Nanobody design against a lasso peptide biosynthesis chaperone

The target is a lasso peptide biosynthesis PqqD family chaperone from Paenibacillaceae.

Target sequence: MSHSLEFPNRLFTQADGNLVSDMNGEKVMLSIQSGKYYNLGEIGGRIWELIASPLSVGQITDILVNEYEVDPAECSQEVERFIQALSKEQLVRSMDALPE

Starting nanobody, numbered sequentially along its chain: QVQLQESGGGLVQAGGSLRLSCTTSGLVDNIIFLSWFRQAPGEEREFVGAIMVSDGITDYADSVKGRFTISRDNAKNTFYLQMNSLKTEDTAVYYCAALHRPGRLGLELEEYWGQGTQVTVSS

Predicted complex (target, then binder):
Amino acid sequence: MSHSLEFPNRLFTQADGNLVSDMNGEKVMLSIQSGKYYNLGEIGGRIWELIASPLSVGQITDILVNEYEVDPAECSQEVERFIQALSKEQLVRSMDALPE
Amino acid sequence: QVQLQESGGGLVQAGGSLRLSCTTSGLVDNIIFLSWFRQAPGEEREFVGAIMVSDGITDYADSVKGRFTISRDNAKNTFYLQMNSLKTEDTAVYYCAALHRPGRLGLELEEYWGQGTQVTVSS
Repeated sequence: MSHSLEFPNRLFTQADGNLVSDMNGEKVMLSIQSGKYYNLGEIGGRIWELIASPLSVGQITDILVNEYEVDPAECSQEVERFIQALSKEQLVRSMDALPE
Repeated sequence: QVQLQESGGGLVQAGGSLRLSCTTSGLVDNIIFLSWFRQAPGEEREFVGAIMVSDGITDYADSVKGRFTISRDNAKNTFYLQMNSLKTEDTAVYYCAALHRPGRLGLELEEYWGQGTQVTVSS
């Protein structure tokens, strides 16, 4: 039921300007803008891979629920928290443009 | 433990060039990133550029892009910052840094820093 008209309109994708190293399925990222690093781990690394193309929180959640045996509601909350954390660090771009 | 030592700083006229070296020693396996930072008097430390050890990909802060180049000599455990077309605003103490994952367990990341080398660009 992920195709509902109530599906969130906001899409998230990777911001430019980051170097990402993959070490045995876990990702570590360096922001060129800030010089800060981020340990994304395995699940966060998977989310990062998924948003190489713009996706909503709902779309990310559907994929992860399908790939892992997790509760959809808990997964959605964790995906939203993770995306919000990336957004606060300017590591993702939002694609939900409102007309001016 | 990873130890870092910068060298090659000095006085140079604007428009000139200088090459900094950073020698790494100790447990240099599992270094993920090697980076350069700089700090001018009264300013916060600023990222300059980095190289990803696994595949040699580099990237740079906008302020130095096109003028500065990072390279490595793995046989000498040394990486370099080639600085061309230097400007007076490049005057700073330059630090090299390493991000290290000891033991390859994926649980801990450690940052190591050199002591810094002064670069002074005169007009």

Every structure and binding outcome here comes from a prediction model, not from measurement.

1. We begin with F33L in the binder's CDR1 and I57E in CDR2. F33 rests on target L19 and L30, while I57 grazes L19. Computed binding goes down sharply, and we keep the starting design. No reliable pose emerges, perhaps because a smaller side chain and a new charge suit this hydrophobic patch poorly.

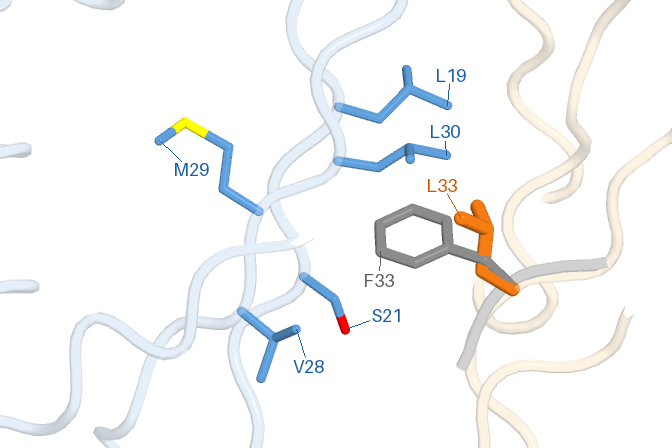
F33L overlaid on the earlier pose near target L19 and L30, with the old side chain gray, the new orange and target residues blue. These views use one predicted model apiece and draw its polar contacts as dashes; the description keeps to bonds found in a majority of the models.

2. Next come P102K, L107N and E111R in CDR3. Of the old residues, only E111 makes steady contact, against target Y37. The trio is favored by the calculation and becomes the best design so far. R111 still lies on Y37 and adds a hydrogen bond to the target's G35 backbone, a plausible contributor. N107 brushes target N39, while K102 stays clear.

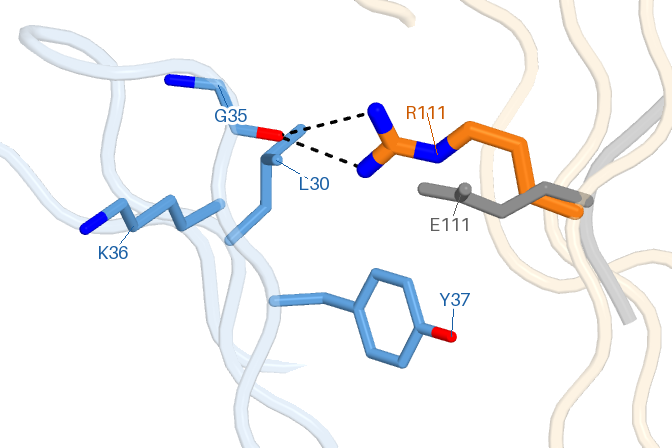
E111R with target G35 and Y37.

3. Now we try I32L and M52E. Binder I32 touches target V28, and M52 covers target V20 and S21. The pair outperforms in silico, so both are carried forward. L32 keeps the V28 contact, and E52 hydrogen-bonds to S21, whose hydroxyl may prefer a carboxylate to methionine. Binder F33 also reaches target V20, though binder R101 loses a salt bridge with target E26.

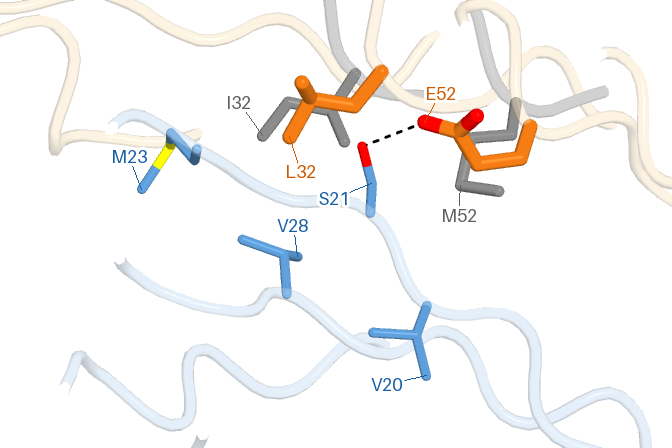
I32L and M52E with target V20, S21, M23 and V28.

4. This round combines T58V, L105Y and G106L. T58 grazes target L19, the L105 backbone hydrogen-bonds to target N24, and G106 skims M23 and N24. The set is computed to be unfavorable and is dropped. L106 settles on target M23, E26 and V28, but the backbone bond disappears and binder L109 leaves M23. Added bulk may simply displace existing contacts.

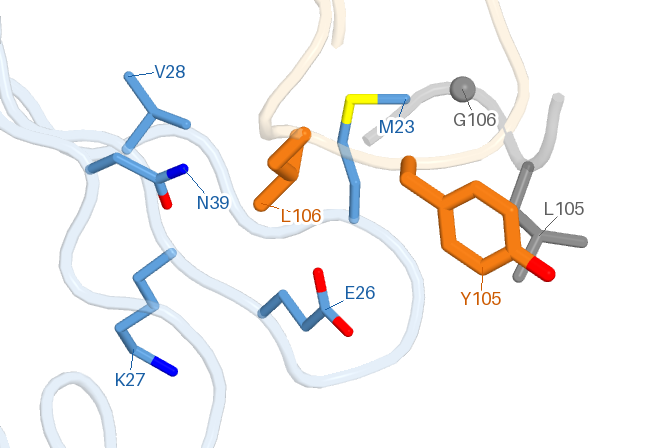
G106L and L105Y near target M23, E26 and V28, with the old binder overlaid on the new pose.

5. Take T58S, G106S and L109I. T58 and G106 touch only lightly, whereas L109 lies on target M23, V28 and Y37. Computed binding is essentially unchanged, and the best design so far stands. I109 preserves those contacts and adds target N39, suggesting that a similar aliphatic side chain fits. Binder N107 gains a hydrogen bond to target E26 as L105 loses its own to N24.

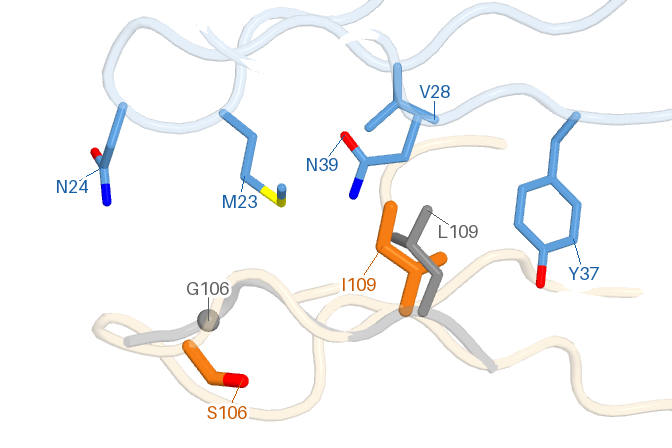
L109I and G106S with target M23, N24, V28, Y37 and N39.

6. The replacements are A50S, R101A and L109T. A50 sits lightly against target L19 and L30, R101 hydrogen-bonds to target N24, and L109 covers M23, V28 and Y37. The calculation strongly disfavors this set, which we discard. There is no dependable pose, but losing a hydrogen-bond donor and hydrophobic surface together could explain the drop.

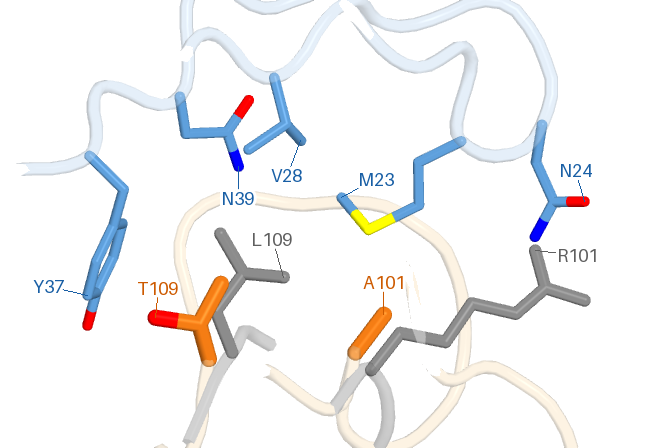
L109T and R101A overlaid on the earlier pose near target M23, N24 and V28.

7. We turn to T58Y and N107M, whose old side chains skim target L19 and M23, respectively. The variant underperforms in silico and is set aside. Y58 finds no steady partner, M107 only brushes target N39, and binder L105 loses its bond to target N24. The larger side chains seem to buy little.

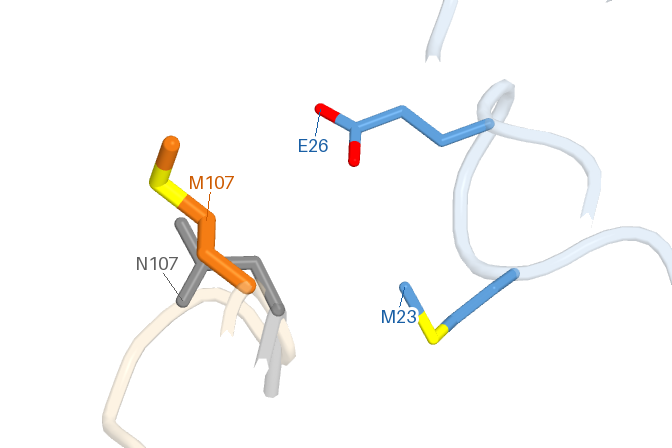
N107M with target M23 and E26.

8. Here we combine L32I, R104Y, G106T and R111L. L32 touches target V28, R104 has no steady partner, G106 skims target M23 and N24, and R111 bonds to the G35 backbone. Computed binding goes down, so none is kept. I32 adds target M23, and L111 rests on Y37, but the hydrogen bonds to target G35 and N24 vanish. These losses may outweigh the gains, which include a bond from binder S35 to target Y37.

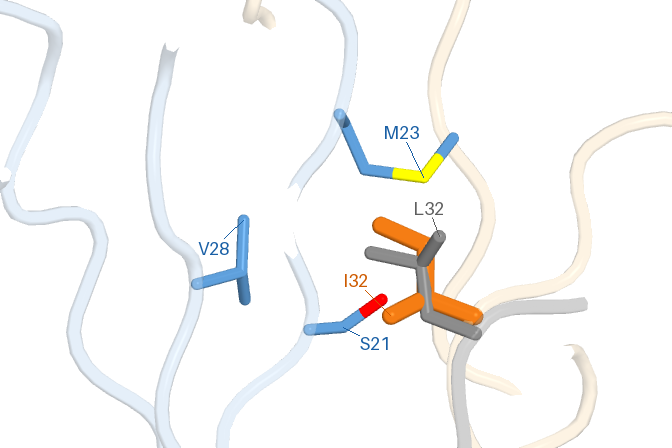
L32I with target S21, M23 and V28.

9. Next are V28T, D55R and R111K. Binder V28 and D55 make no steady contact, and R111 bonds to target G35. This combination is computed to be favorable and becomes the best design so far. K111 lies on target Y37, so the G35 bond appears dispensable. T28 and R55 find no steady partners, but binder F33 gains target Y37 and R101 regains its salt bridge with target E26. The benefit may be indirect.

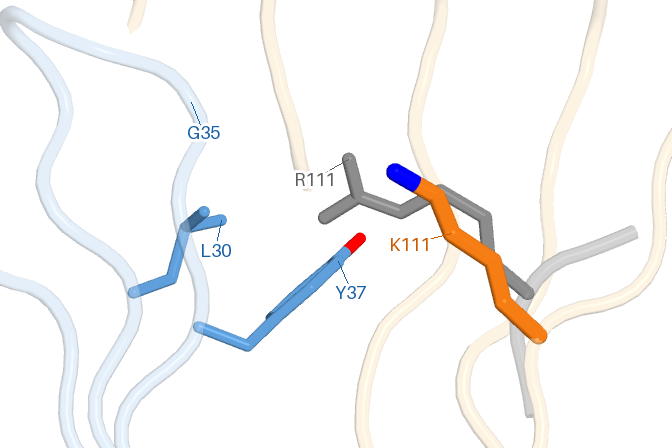
R111K with target L30, G35 and Y37.

10. Consider S35V, A50L and K111T. Binder S35 hydrogen-bonds to target Y37, K111 leans on that ring, and A50 grazes target L19 and L30. The variant underperforms badly in silico and is dropped. No convincing pose remains. Valine cannot make serine's side-chain bond, and leucine may crowd position 50.

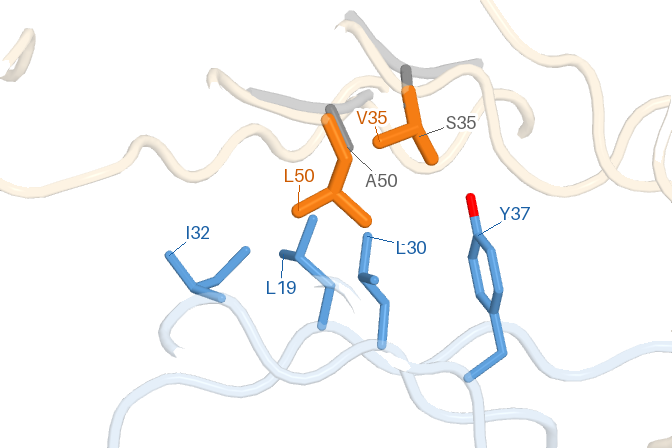
A50L and S35V overlaid on the earlier pose near target L19, L30 and Y37.

11. This round brings N30D, F33L and N107T. N30 touches target M23, F33 spans target L19, V20, S21, V28, L30 and Y37, and N107 skims E26 and N39. Computed binding falls steeply, and we keep none. L33 retains only target L19 and Y37, D30 and T107 disengage, and the R101 salt bridge breaks. As in round 1, leucine probably cannot fill the ring's place, though it is not tested alone.

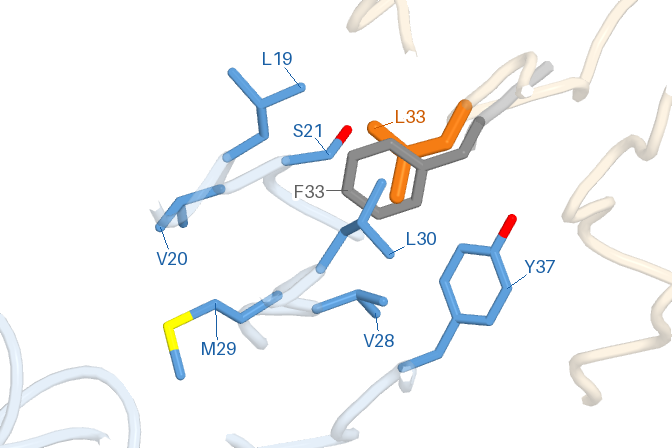
F33L with target L19, V20, S21, V28, L30 and Y37.

12. Now come A50I, G106L and L109F. A50 grazes target L19 and L30, G106 has no steady partner, and L109 contacts target V28 and N39. The set is strongly disfavored by the calculation and is discarded. The model finds no trustworthy pose. Every replacement adds bulk, so crowding is a reasonable guess.

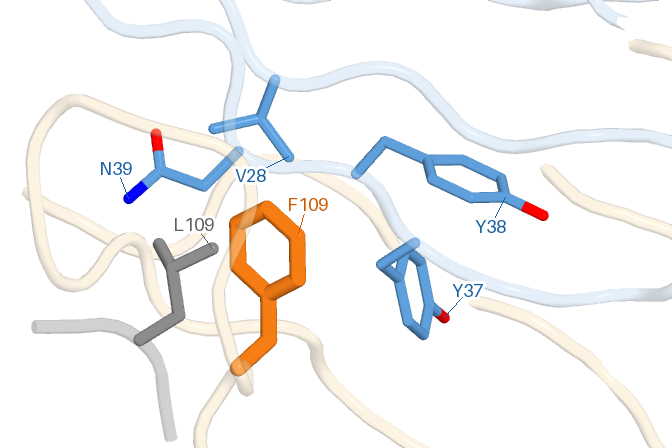
L109F overlaid on the earlier pose near target V28, Y37 and N39.

13. We try H100A, R104Y, L105D and G106S, at CDR3 positions without steady target contact. Computed binding goes up, and all are carried forward. Among them only S106 even brushes the target, at N24. However, binder N107 now lies on target M23 and hydrogen-bonds to N24, and L109 regains M23, although the R101 salt bridge is lost. A reshaped loop may be presenting these neighbors better.

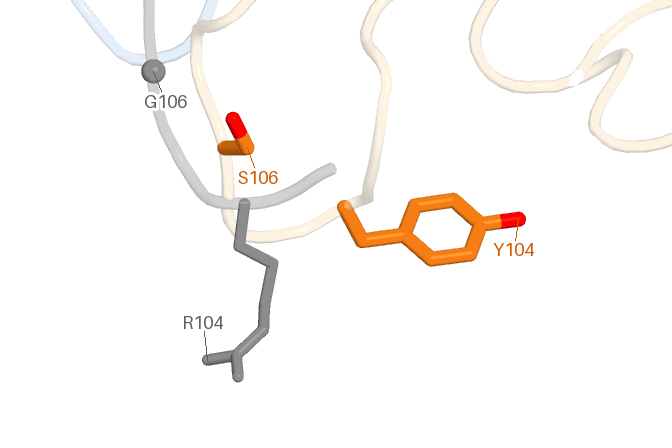
R104Y and G106S, with the old binder overlaid on the new pose and no target residue close enough to draw.

14. The replacements are T58I and Y104W. T58 grazes target L19, and Y104 has no steady partner. The calculation shows little difference, so the best design so far stays. Neither new side chain engages the target, which probably explains the indifference.

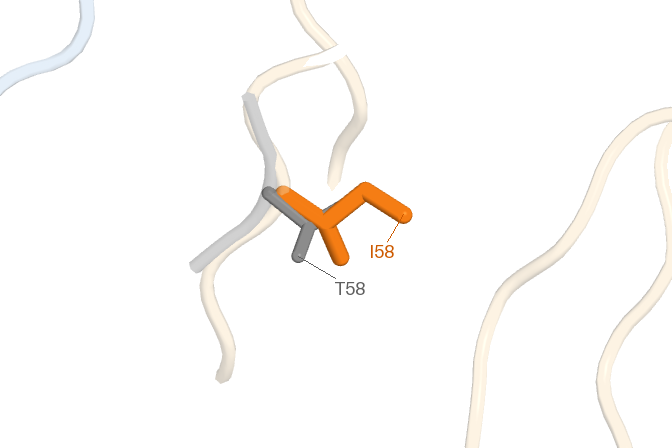
T58I, with no target residue close enough to draw.

15. Take N30G, R55E, A100Y and N107A. N30 and A100 lack steady contacts, R55 skims target V20, and N107 touches target M23 while hydrogen-bonding to N24 and E26. The set is computed to be unfavorable and is dropped. G30 and A107 merely brush the target, and E55 and Y100 stay clear. Losing the asparagine's bonds at 107 is a likely cost.

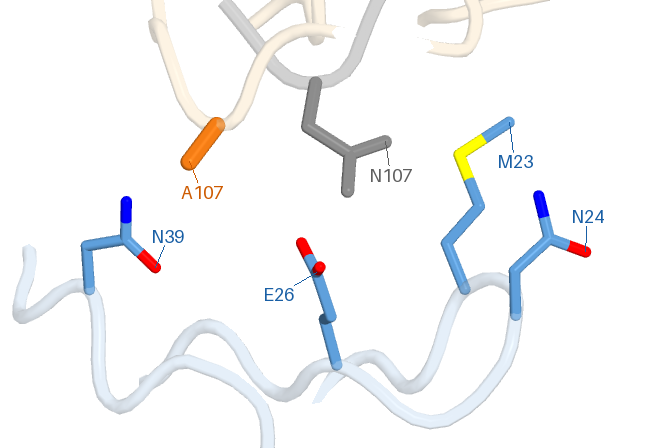
N107A with target M23, N24, E26 and N39.

16. Here we combine F33V, A50W and L109F. F33 spreads across the target's strands, A50 grazes target L19 and L30, and L109 rests on M23 and V28. Computed binding drops sharply, and we discard the variant. No credible pose appears, plausibly because it removes the central ring while overfilling two other sites.

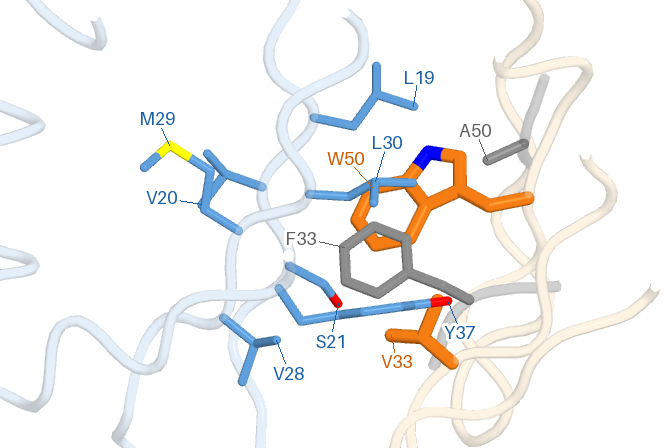
F33V and A50W overlaid on the earlier pose near target L19, V28, L30 and Y37.

17. We turn to L32S, D59V and K111F. L32 contacts target M23 and V28, D59 lies on target L19 and I32, and K111 on Y37. The calculation heavily disfavors the set, and it is not kept. V59 and F111 keep the same partners, but S32 loses target V28, binder F33 loses target V20 and M29, and N107 leaves M23. Weaker hydrophobic packing in CDR1 may be responsible.

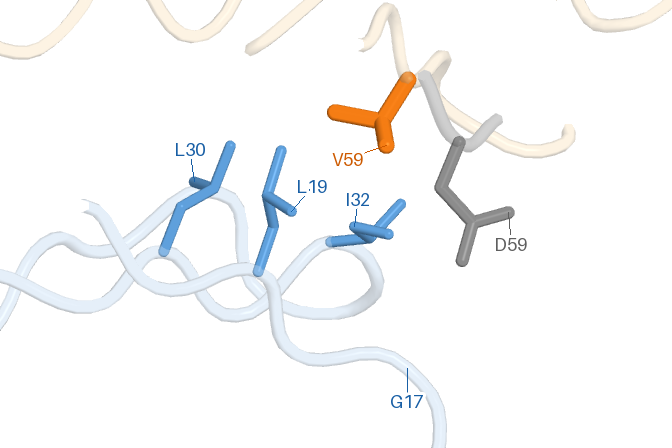
D59V with target G17, L19, L30 and I32.

The best design overall comes from round 13 and also carries the replacements of rounds 2, 3 and 9. It far outperforms the start in silico, with a confidently predicted interface.

Final sequence: QVQLQESGGGLVQAGGSLRLSCTTSGLTDNILFLSWFRQAPGEEREFVGAIEVSRGITDYADSVKGRFTISRDNAKNTFYLQMNSLKTEDTAVYYCAALARKGYDSNELEKYWGQGTQVTVSS

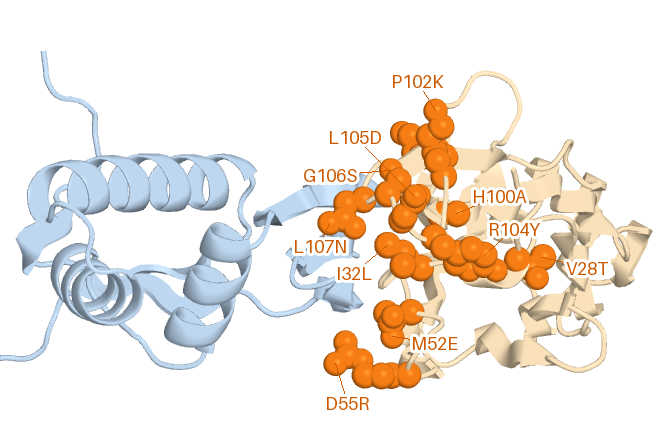
The final complex, with the target pale blue, the binder pale orange and side chains that differ from the start as orange spheres.

So what does this target want? The predictions favor hydrophobic cover for its strands: the binder's F33 ring across target L19, V20, S21, V28, M29, L30 and Y37, with medium aliphatic side chains at binder 32 and 109 on target M23 and V28. Binder F47 and D59 extend that cover to target I32.

Around this core, the predictions favor polar partners: binder E52 for target S21, S35 for Y37, and N107 for N24 and E26. Binder L99 and a long side chain such as K111 also lie against target Y37.

They disfavor variants that shrink binder F33, enlarge A50, put serine at 32, put threonine or phenylalanine at 109, or replace N107. Because replacements always come in groups, each of these preferences remains an inference.